Fitting a minibinder to a Bartonella phage integrase family protein

The surface covered by the binder was a largely helical, polar face of the target, lined with arginines, lysines and glutamates and bordered by loops. The target was a phage integrase family protein from an unclassified Bartonella, possibly just one domain of it. The binder had 63 residues, in two helices joined by a loop.

The target sequence: MQPWLEEDIDKYYHKWHHGTHERIWIDVLLYTGLRRGDAVRIGWKDVTDNIIHLKTEKSQFKTDVFLPILPELAETLKIGPVGDETFICGKGRNKLVKESFGNLFREACNQAGIKKSAHGLRKLAATRAANAGATISQLKAIFGRTEDSMASLYTKTADKKHLAIEAIKKLQKSSG

The starting binder: MSELKMTKKELIELLDRLHAQFFAEPSKKEDNGIPLSDEEIKLGRRIQKKFDKVYDAIEKLKD

Folding the sequences together gives this model.
């Protein structure tokens, strides 16, 4: 399974501009890091104070995840088209189940010349967060799990990095 | 000629369930990190085109 590269995002965006359903689909996946089964369920009904709150399907709806709506996602959602109930929708503004969305997203990728899966987007989202200096707590809040194979690699490195940063802060004299 | 006894909404809901059934196995493969073959992808594209035609026809029905 190949991870998405930034060039793949550019190719997808060249094919699927703002104002298309397909742009909503990728931006929800990319800027939330959610799996398909969770991404298809969220909408404005799940938002309080610009934070998406949901319980994940993979945890059998036991694990809470809190996701701030990033400016890039907010712009895409404002332009639309979003569904009557959920951000991700079909062309009739209807809610989609993950089985149907998975096929539709795969076809959107194929039309953009991309032979990669939604799983690779989750890895790209984690990579973007790590490159921006995300802490372990931030990664856990975004992904809601510690068992993702890609997150496992970054979590072990970020655990050491986070601990080192916290330890160094303890050595530094506060200026205020 | 018999008259269809289902509403447009009911027809769309039925078609949505059938669509999900056709793509359940590809969805399971994706959940387990198993890539689809080129043949499976081709089949999925052909099936989606037929669903699109039926959806379009349902949308043209009067309620």
């Amino acid at each position: 399974m190949q991870p998405w590269l930034e060039e793949d995002i550019d190719k997808y965006y060249h094919k699927w501009h703002h104002g298309t359903h397909e742009r909503i689909w990728i931006d929800v996946l990319l800027y939330t890091g959610l799996r398909r089964g969770d991404a298809v369920r969220i909408g404005w009904k799940d938002v309080t104070d610009n934070i998406i709150h949901l319980k994940t399907e993979k945890s059998q709806f036991k694990t809470d995840v809190f996701l701030p709506i990033l400016p890039e996602l907010a712009e895409t959602l404002k332009i639309g088209p979003v569904g009557d109930e959920t951000f991700i929708c079909g062309k009739g503004r209807n809610k989609l189940v993950k089985e149907s969305f998975g096929n539709l997203f795969r076809e959107a990728c194929n039309q953009a010349g991309i032979k990669k899966s939604a799983h690779g987007l989750r890895k790209l989202a984690a990579t973007r967060a790590a490159n921006a200096g995300a802490t372990i707590s931030q990664l856990k809040a975004i992904f809601g799990r510690t068992e993702d194979s890609m997150a496992s690699l970054y979590t072990k490195t970020a655990d050491k990095k986070h601990l080192a940063i916290e330890a160094i802060k303890k050595l530094q004299k506060s200026s205020g | 000629m018999s008259e269809l006894k289902m509403t447009k909404k009911e027809l769309i809901e039925l078609l949505d369930r059938l669509h999900a059934q056709f793509f359940a196995e590809p969805s399971k493969k994706e959940d387990n990190g198993i890539p689809l073959s080129d043949e499976e992808i081709k089949l999925g594209r052909r099936i989606q085109k037929k669903f699109d035609k039926v959806y379009d026809a349902i949308e043209k029905l009067k309620d």

All structures and outcomes here were predicted by computation, and none was measured. Each candidate was built on the running best, initially the starting binder, and compared with it. Replacements always refer to the binder.

The first candidate, Ser27→Glu/Arg45→Tyr, was predicted to be detrimental to binding. Ser27, in the first helix, had hydrogen-bonded to the target's Arg36 and rested against its Glu99. Arg45, in the second, had formed a salt bridge with the target's Glu107. The candidate could not be placed reliably, so an acid near Glu99 and a lost charge pair were only suspects.

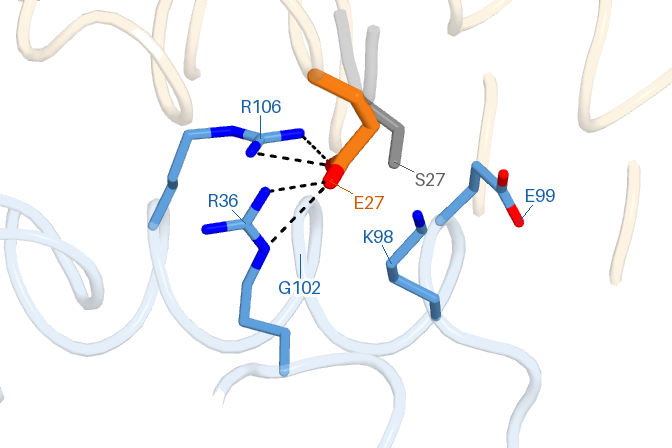
Ser27→Glu near the target's Arg36 and Glu99, with the old side chain gray, the new one orange and target residues blue. Here and below, any dashes link polar atoms that lie close in one sampled model; the discussion ignores those that don't recur across predictions.

The predicted effect of Ala24→Phe/Ser27→Val was much weaker binding. Ala24 had only grazed the target's Glu99. The pair brought a bulky ring toward that acid and removed the serine hydroxyl, but no dependable arrangement emerged to separate the two effects.

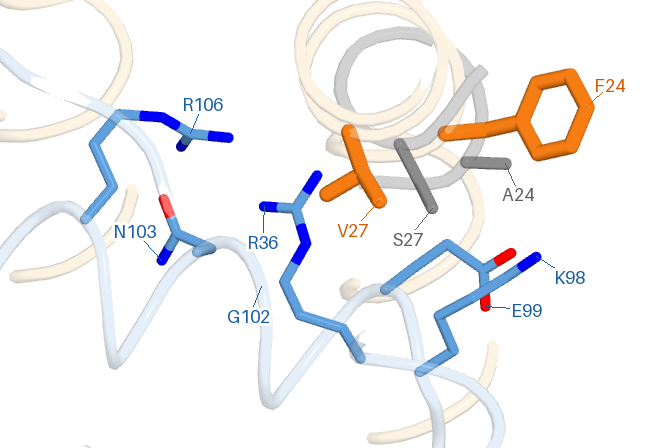
Ser27→Val/Ala24→Phe beside the target's Arg36, Glu99 and Asn103.

Carrying His19→Leu/Phe23→His/Ala24→Arg, the modelled complex appeared less stable. In the first helix, His19 had hydrogen-bonded to the target's Ser100, and Phe23 had lain against its Glu99 and Asn103. Leucine cannot make that bond and histidine offers a smaller ring, though the new contacts were uncertain.

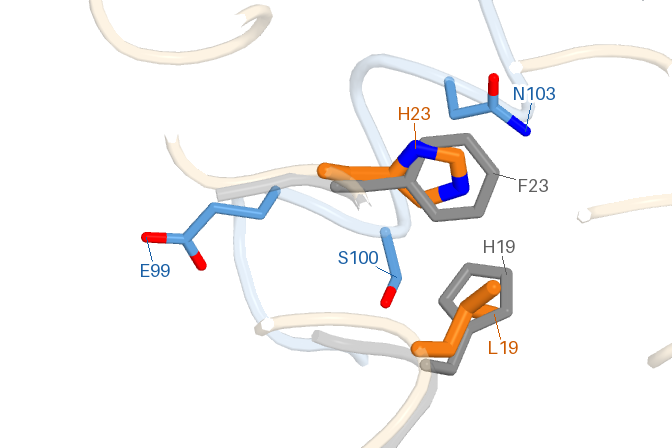
Phe23→His/His19→Leu facing the target's Glu99, Ser100 and Asn103.

Leu36→Arg weakened the predicted association. This loop leucine had leaned on the target's Arg106. The candidate's placement was unclear, but trading a nonpolar neighbour for a like charge plausibly introduced repulsion.

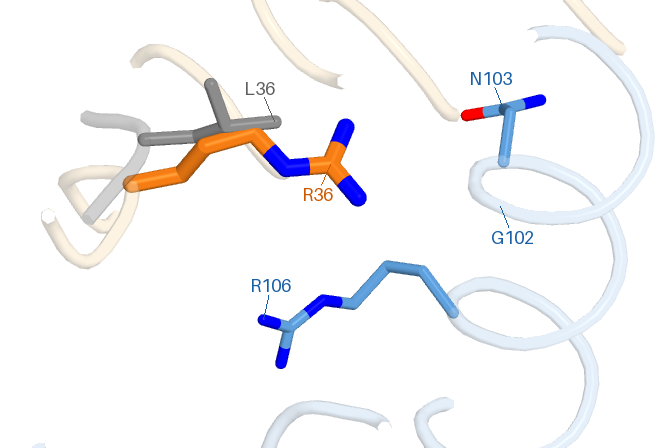
Leu36→Arg near the target's Asn103 and Arg106.

With His19→Glu/Ala24→Pro/Gln48→Leu, predicted binding deteriorated sharply. Gln48, in the second helix, had hydrogen-bonded to the target's Asn103 and touched its Leu104. Leucine lacks the amide, glutamate changed the partner offered to the target's Ser100, and proline tends to disrupt helices. Without a trustworthy complex, none could be singled out.

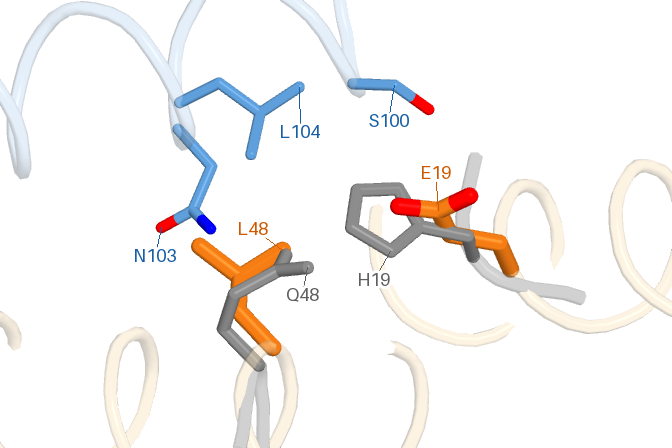
His19→Glu/Gln48→Leu laid onto the earlier design's pose, with the target's Ser100, Asn103 and Leu104.

Ala20→Ser/Glu30→Ala/Gln48→Met seemed, in the model, to hurt binding badly. Ala20 had made only glancing contact. Glu30, in the first helix, had formed salt bridges with the target's Arg36 and Arg106 and a hydrogen bond to its Ala118 backbone. Alanine can do neither, and methionine lacks glutamine's amide. No firm placement was found.

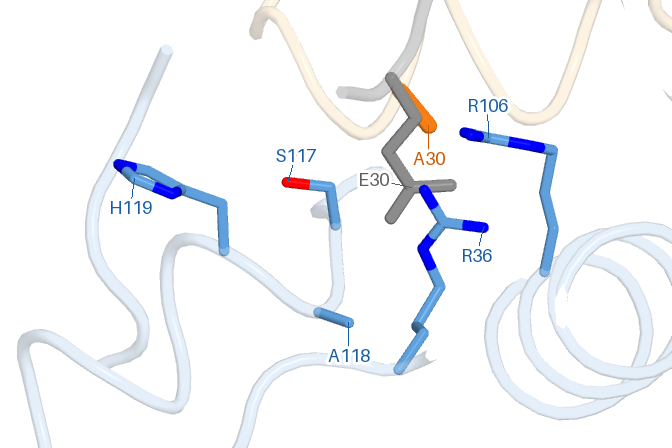
Glu30→Ala laid onto the earlier design's pose, among the target's Arg36, Arg106 and Ala118.

Phe23→Ala/Leu43→Arg was predicted to be detrimental to binding. Alanine removed the ring that had covered the target's Glu99 and Asn103. Leu43 had no lasting target contact, although a charge there might have disturbed the binder's own fold. The resulting interface remained unresolved.

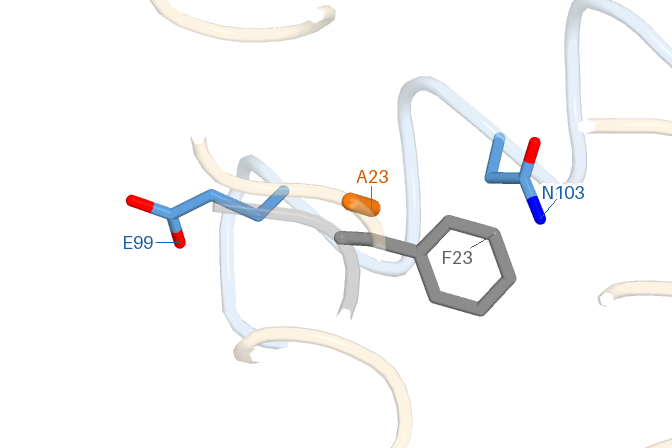
Phe23→Ala opposite the target's Glu99 and Asn103.

The expected effect of Phe23→Asn/Ala24→Arg/Asp31→Glu was far weaker binding. Asp31, in the first helix, had paired with the target's Arg36 and Lys98. Glutamate kept the charge at a longer reach, while the ring at 23 was removed and position 24 grew. The model settled on no convincing arrangement.

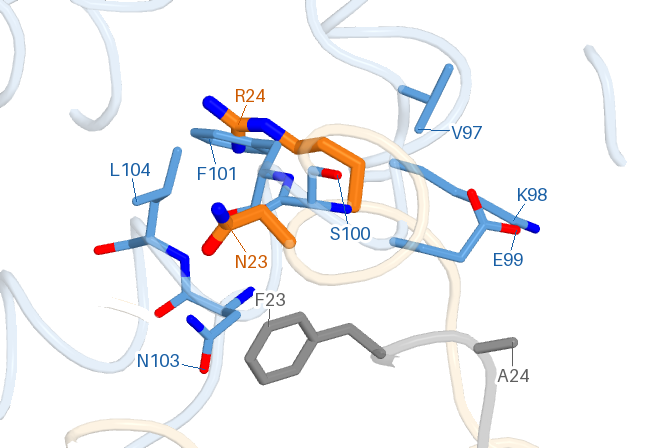
Phe23→Asn/Ala24→Arg laid onto the earlier design's pose, along the target's Glu99, Ser100 and Asn103.

Carrying Ile41→Tyr, the predicted complex appeared more stable. In the second helix, isoleucine had just brushed the target's Arg106. Tyrosine lay against Arg106, Asn110 and Lys115 and hydrogen-bonded to Asn110. Its ring probably suited the long stems of those basic side chains, while its hydroxyl served a polar neighbour. The binder's Glu30 also gained contact with the target's His119, and Arg45 shifted its packing from the target's Glu107 to Asn110. This became the running best.

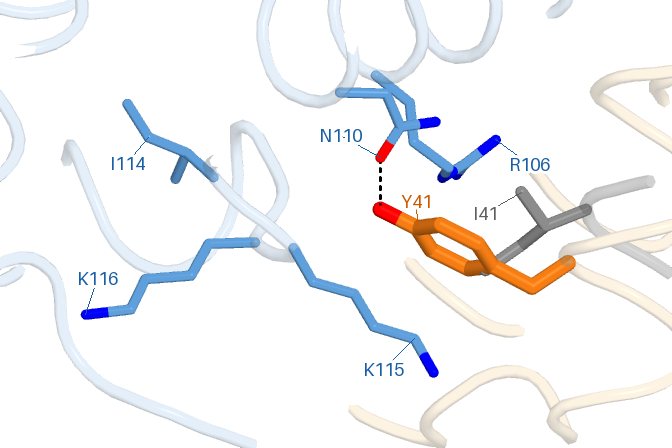
Ile41→Tyr beside the target's Arg106, Asn110 and Lys115.

Ser27→Val, now alone, greatly weakened the modelled association. Valine kept the backbone hydrogen bond to the target's Arg36 and touched its Glu99 and Gly102, but the side-chain bond was gone. The binder's Glu30 also lost its packing against Arg36 and its bonds to the target's Ala118 and His119 backbone. New contacts from His19 to the target's Asn103 and Leu104 evidently did not compensate.

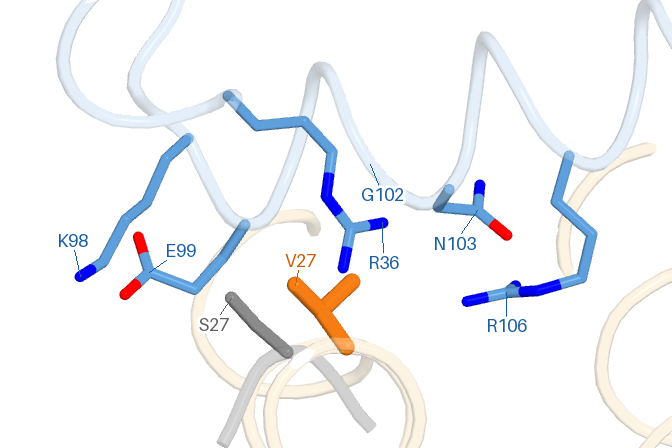
Ser27→Val among the target's Arg36, Glu99 and Gly102.

With Glu30→Val, predicted binding fell steeply, and no reliable complex emerged. Glutamate had bridged the target's Arg36 and Arg106 while bonding to the Ala118 and His119 backbone. This single replacement suggested that the site wanted a charged hydrogen-bond acceptor, which valine cannot be.

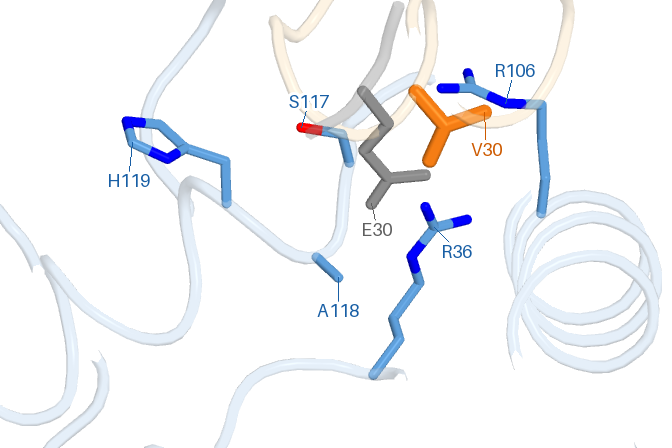
Glu30→Val facing the target's Arg36, Arg106, Ala118 and His119.

Pro35→Asp/Asp38→Glu/Gly44→Ser seemed to help binding in the model. Loop position 35 went from skimming the target's Met1 to skimming Met1 and Gln2. In the second helix, position 38 kept its salt bridge to the target's Lys115, and position 44 stayed marginally in touch with its Asn103. These contacts hardly explained the gain. All three replacements passed into the running best.

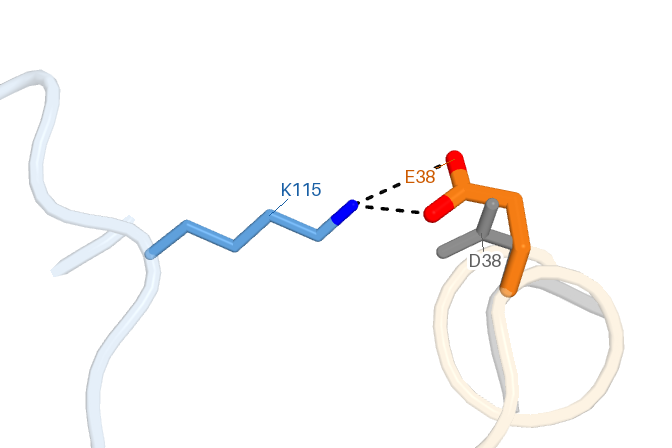
Asp38→Glu with the target's Lys115.

On this new background, Ser27→Val was predicted to be highly detrimental. The side-chain bond to the target's Arg36 vanished again, and the binder's Glu30 again lost contacts with the target's Arg36, Ala118 and His119. The repetition suggested that serine helped seat its neighbour one helical turn away.

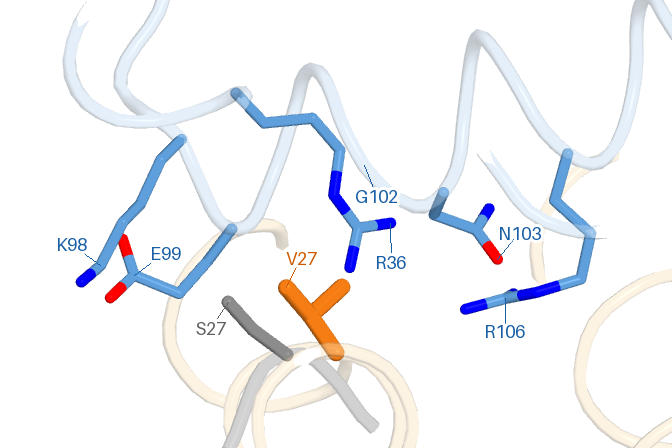
Ser27→Val near the target's Arg36, Glu99 and Gly102.

The computed effect of Gln48→Asp was much weaker binding. Glutamine had hydrogen-bonded to the target's Asn103 and by now rested against its Glu107. The new contacts could not be trusted, but the shorter aspartate may have missed Asn103 while bringing negative charge near Glu107.

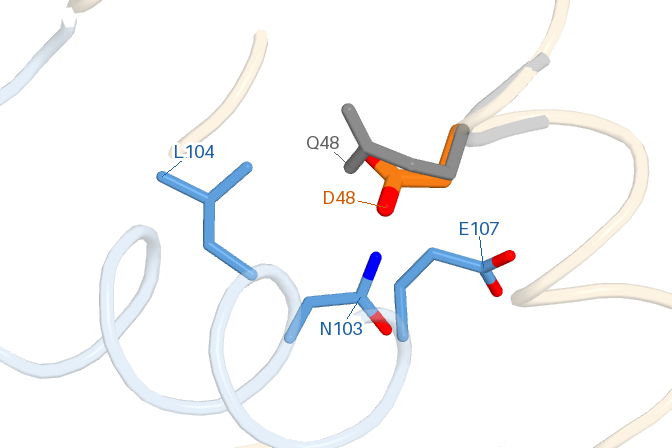
Gln48→Asp laid onto the earlier design's pose, with the target's Asn103, Leu104 and Glu107.

Carrying Tyr55→Leu/Glu59→Met, the computed complex appeared more stable. Neither position, late in the second helix, had held a persistent target contact. Now both met the target's loop residue Lys91, and methionine also reached Gly92. The binder's Asp56 gained a salt bridge to Lys91, and Ile12 met the target's Asn94. Nonpolar side chains plausibly cradled the lysine's stem while the acid met its tip. The pair joined the running best.

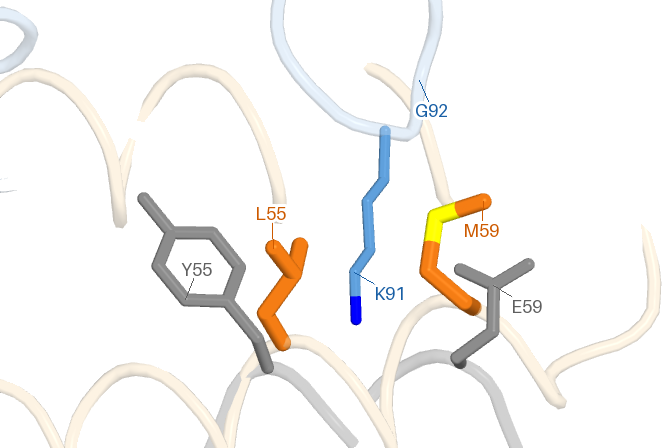
Glu59→Met/Tyr55→Leu beside the target's Lys91 and Gly92.

Ser27→Thr/Glu38→Asp markedly weakened the predicted association. Aspartate retained the salt bridge to the target's Lys115. Threonine, despite its hydroxyl, kept only the backbone bond to the target's Arg36, and the binder's Glu30 lost contacts with Arg36, Ala118 and His119. The resemblance to valine hinted that a branched side chain fitted poorly, though threonine was not tested alone.

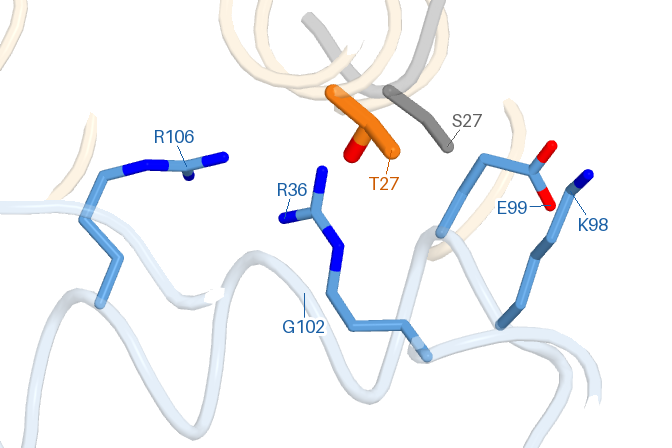
Ser27→Thr next to the target's Arg36 and Glu99.

With Ala24→Asn/Glu30→Asn, expected binding deteriorated severely, leaving no credible placement. Ala24 had lightly touched the target's Glu99, while Glu30's network had grown to include the target's Ser117. Asparagine can hydrogen-bond but is shorter and uncharged, so lost salt bridges were a reasonable, though not isolated, explanation.

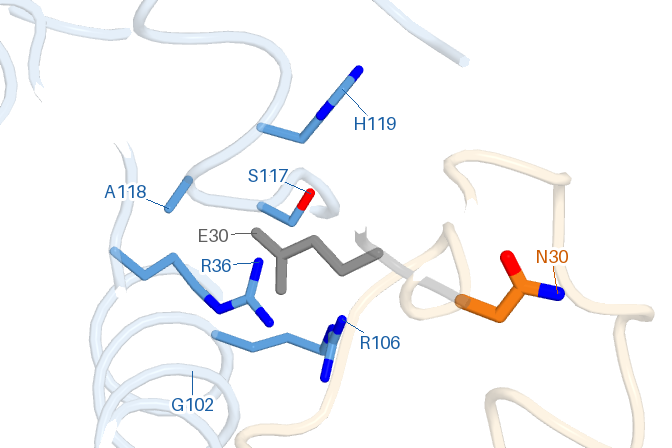
Glu30→Asn laid onto the earlier design's pose, among the target's Arg36, Arg106, Ser117 and His119.

The best design overall carried Pro35→Asp/Asp38→Glu/Ile41→Tyr/Gly44→Ser/Tyr55→Leu/Glu59→Met. It was predicted to bind far better than the start, with a confidently modelled interface.

Its sequence: MSELKMTKKELIELLDRLHAQFFAEPSKKEDNGIDLSEEEYKLSRRIQKKFDKVLDAIMKLKD

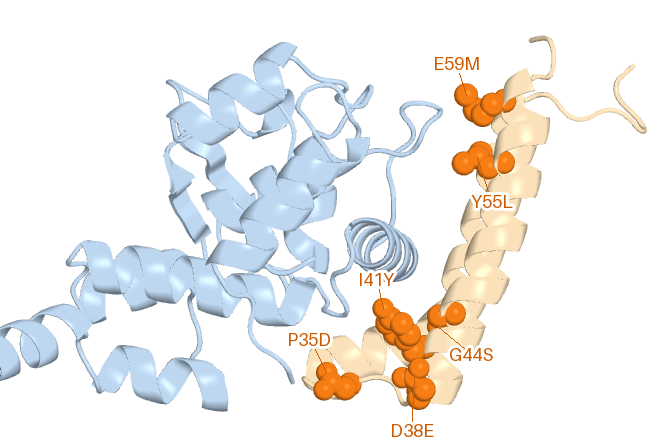
The whole final complex, with the target pale blue, the binder pale orange and side chains differing from the start as orange spheres.

What the predictions favored was a preserved polar core with added contacts around it. On the binder, that meant a small, unbranched serine at 27 bonding to the target's Arg36, and a glutamate at 30 reaching its Arg36, Arg106 and the backbone around His119. They also favored a neutral glutamine at 48 for the target's Asn103 and a nonpolar leucine at 36 against its Arg106. The binder's His19, Phe23, Asp31 and Arg45 held interface contacts too, but were only ever replaced alongside other residues.

Further out, the predictions favored tyrosine at 41 against the target's Arg106, Asn110 and Lys115, an acid at 38 for Lys115, and leucine at 55 with methionine at 59 around the binder's Asp56, facing the target's Lys91. They argued against branching at 27, removing the charge at 30, a positive charge at 36 and a short acid at 48.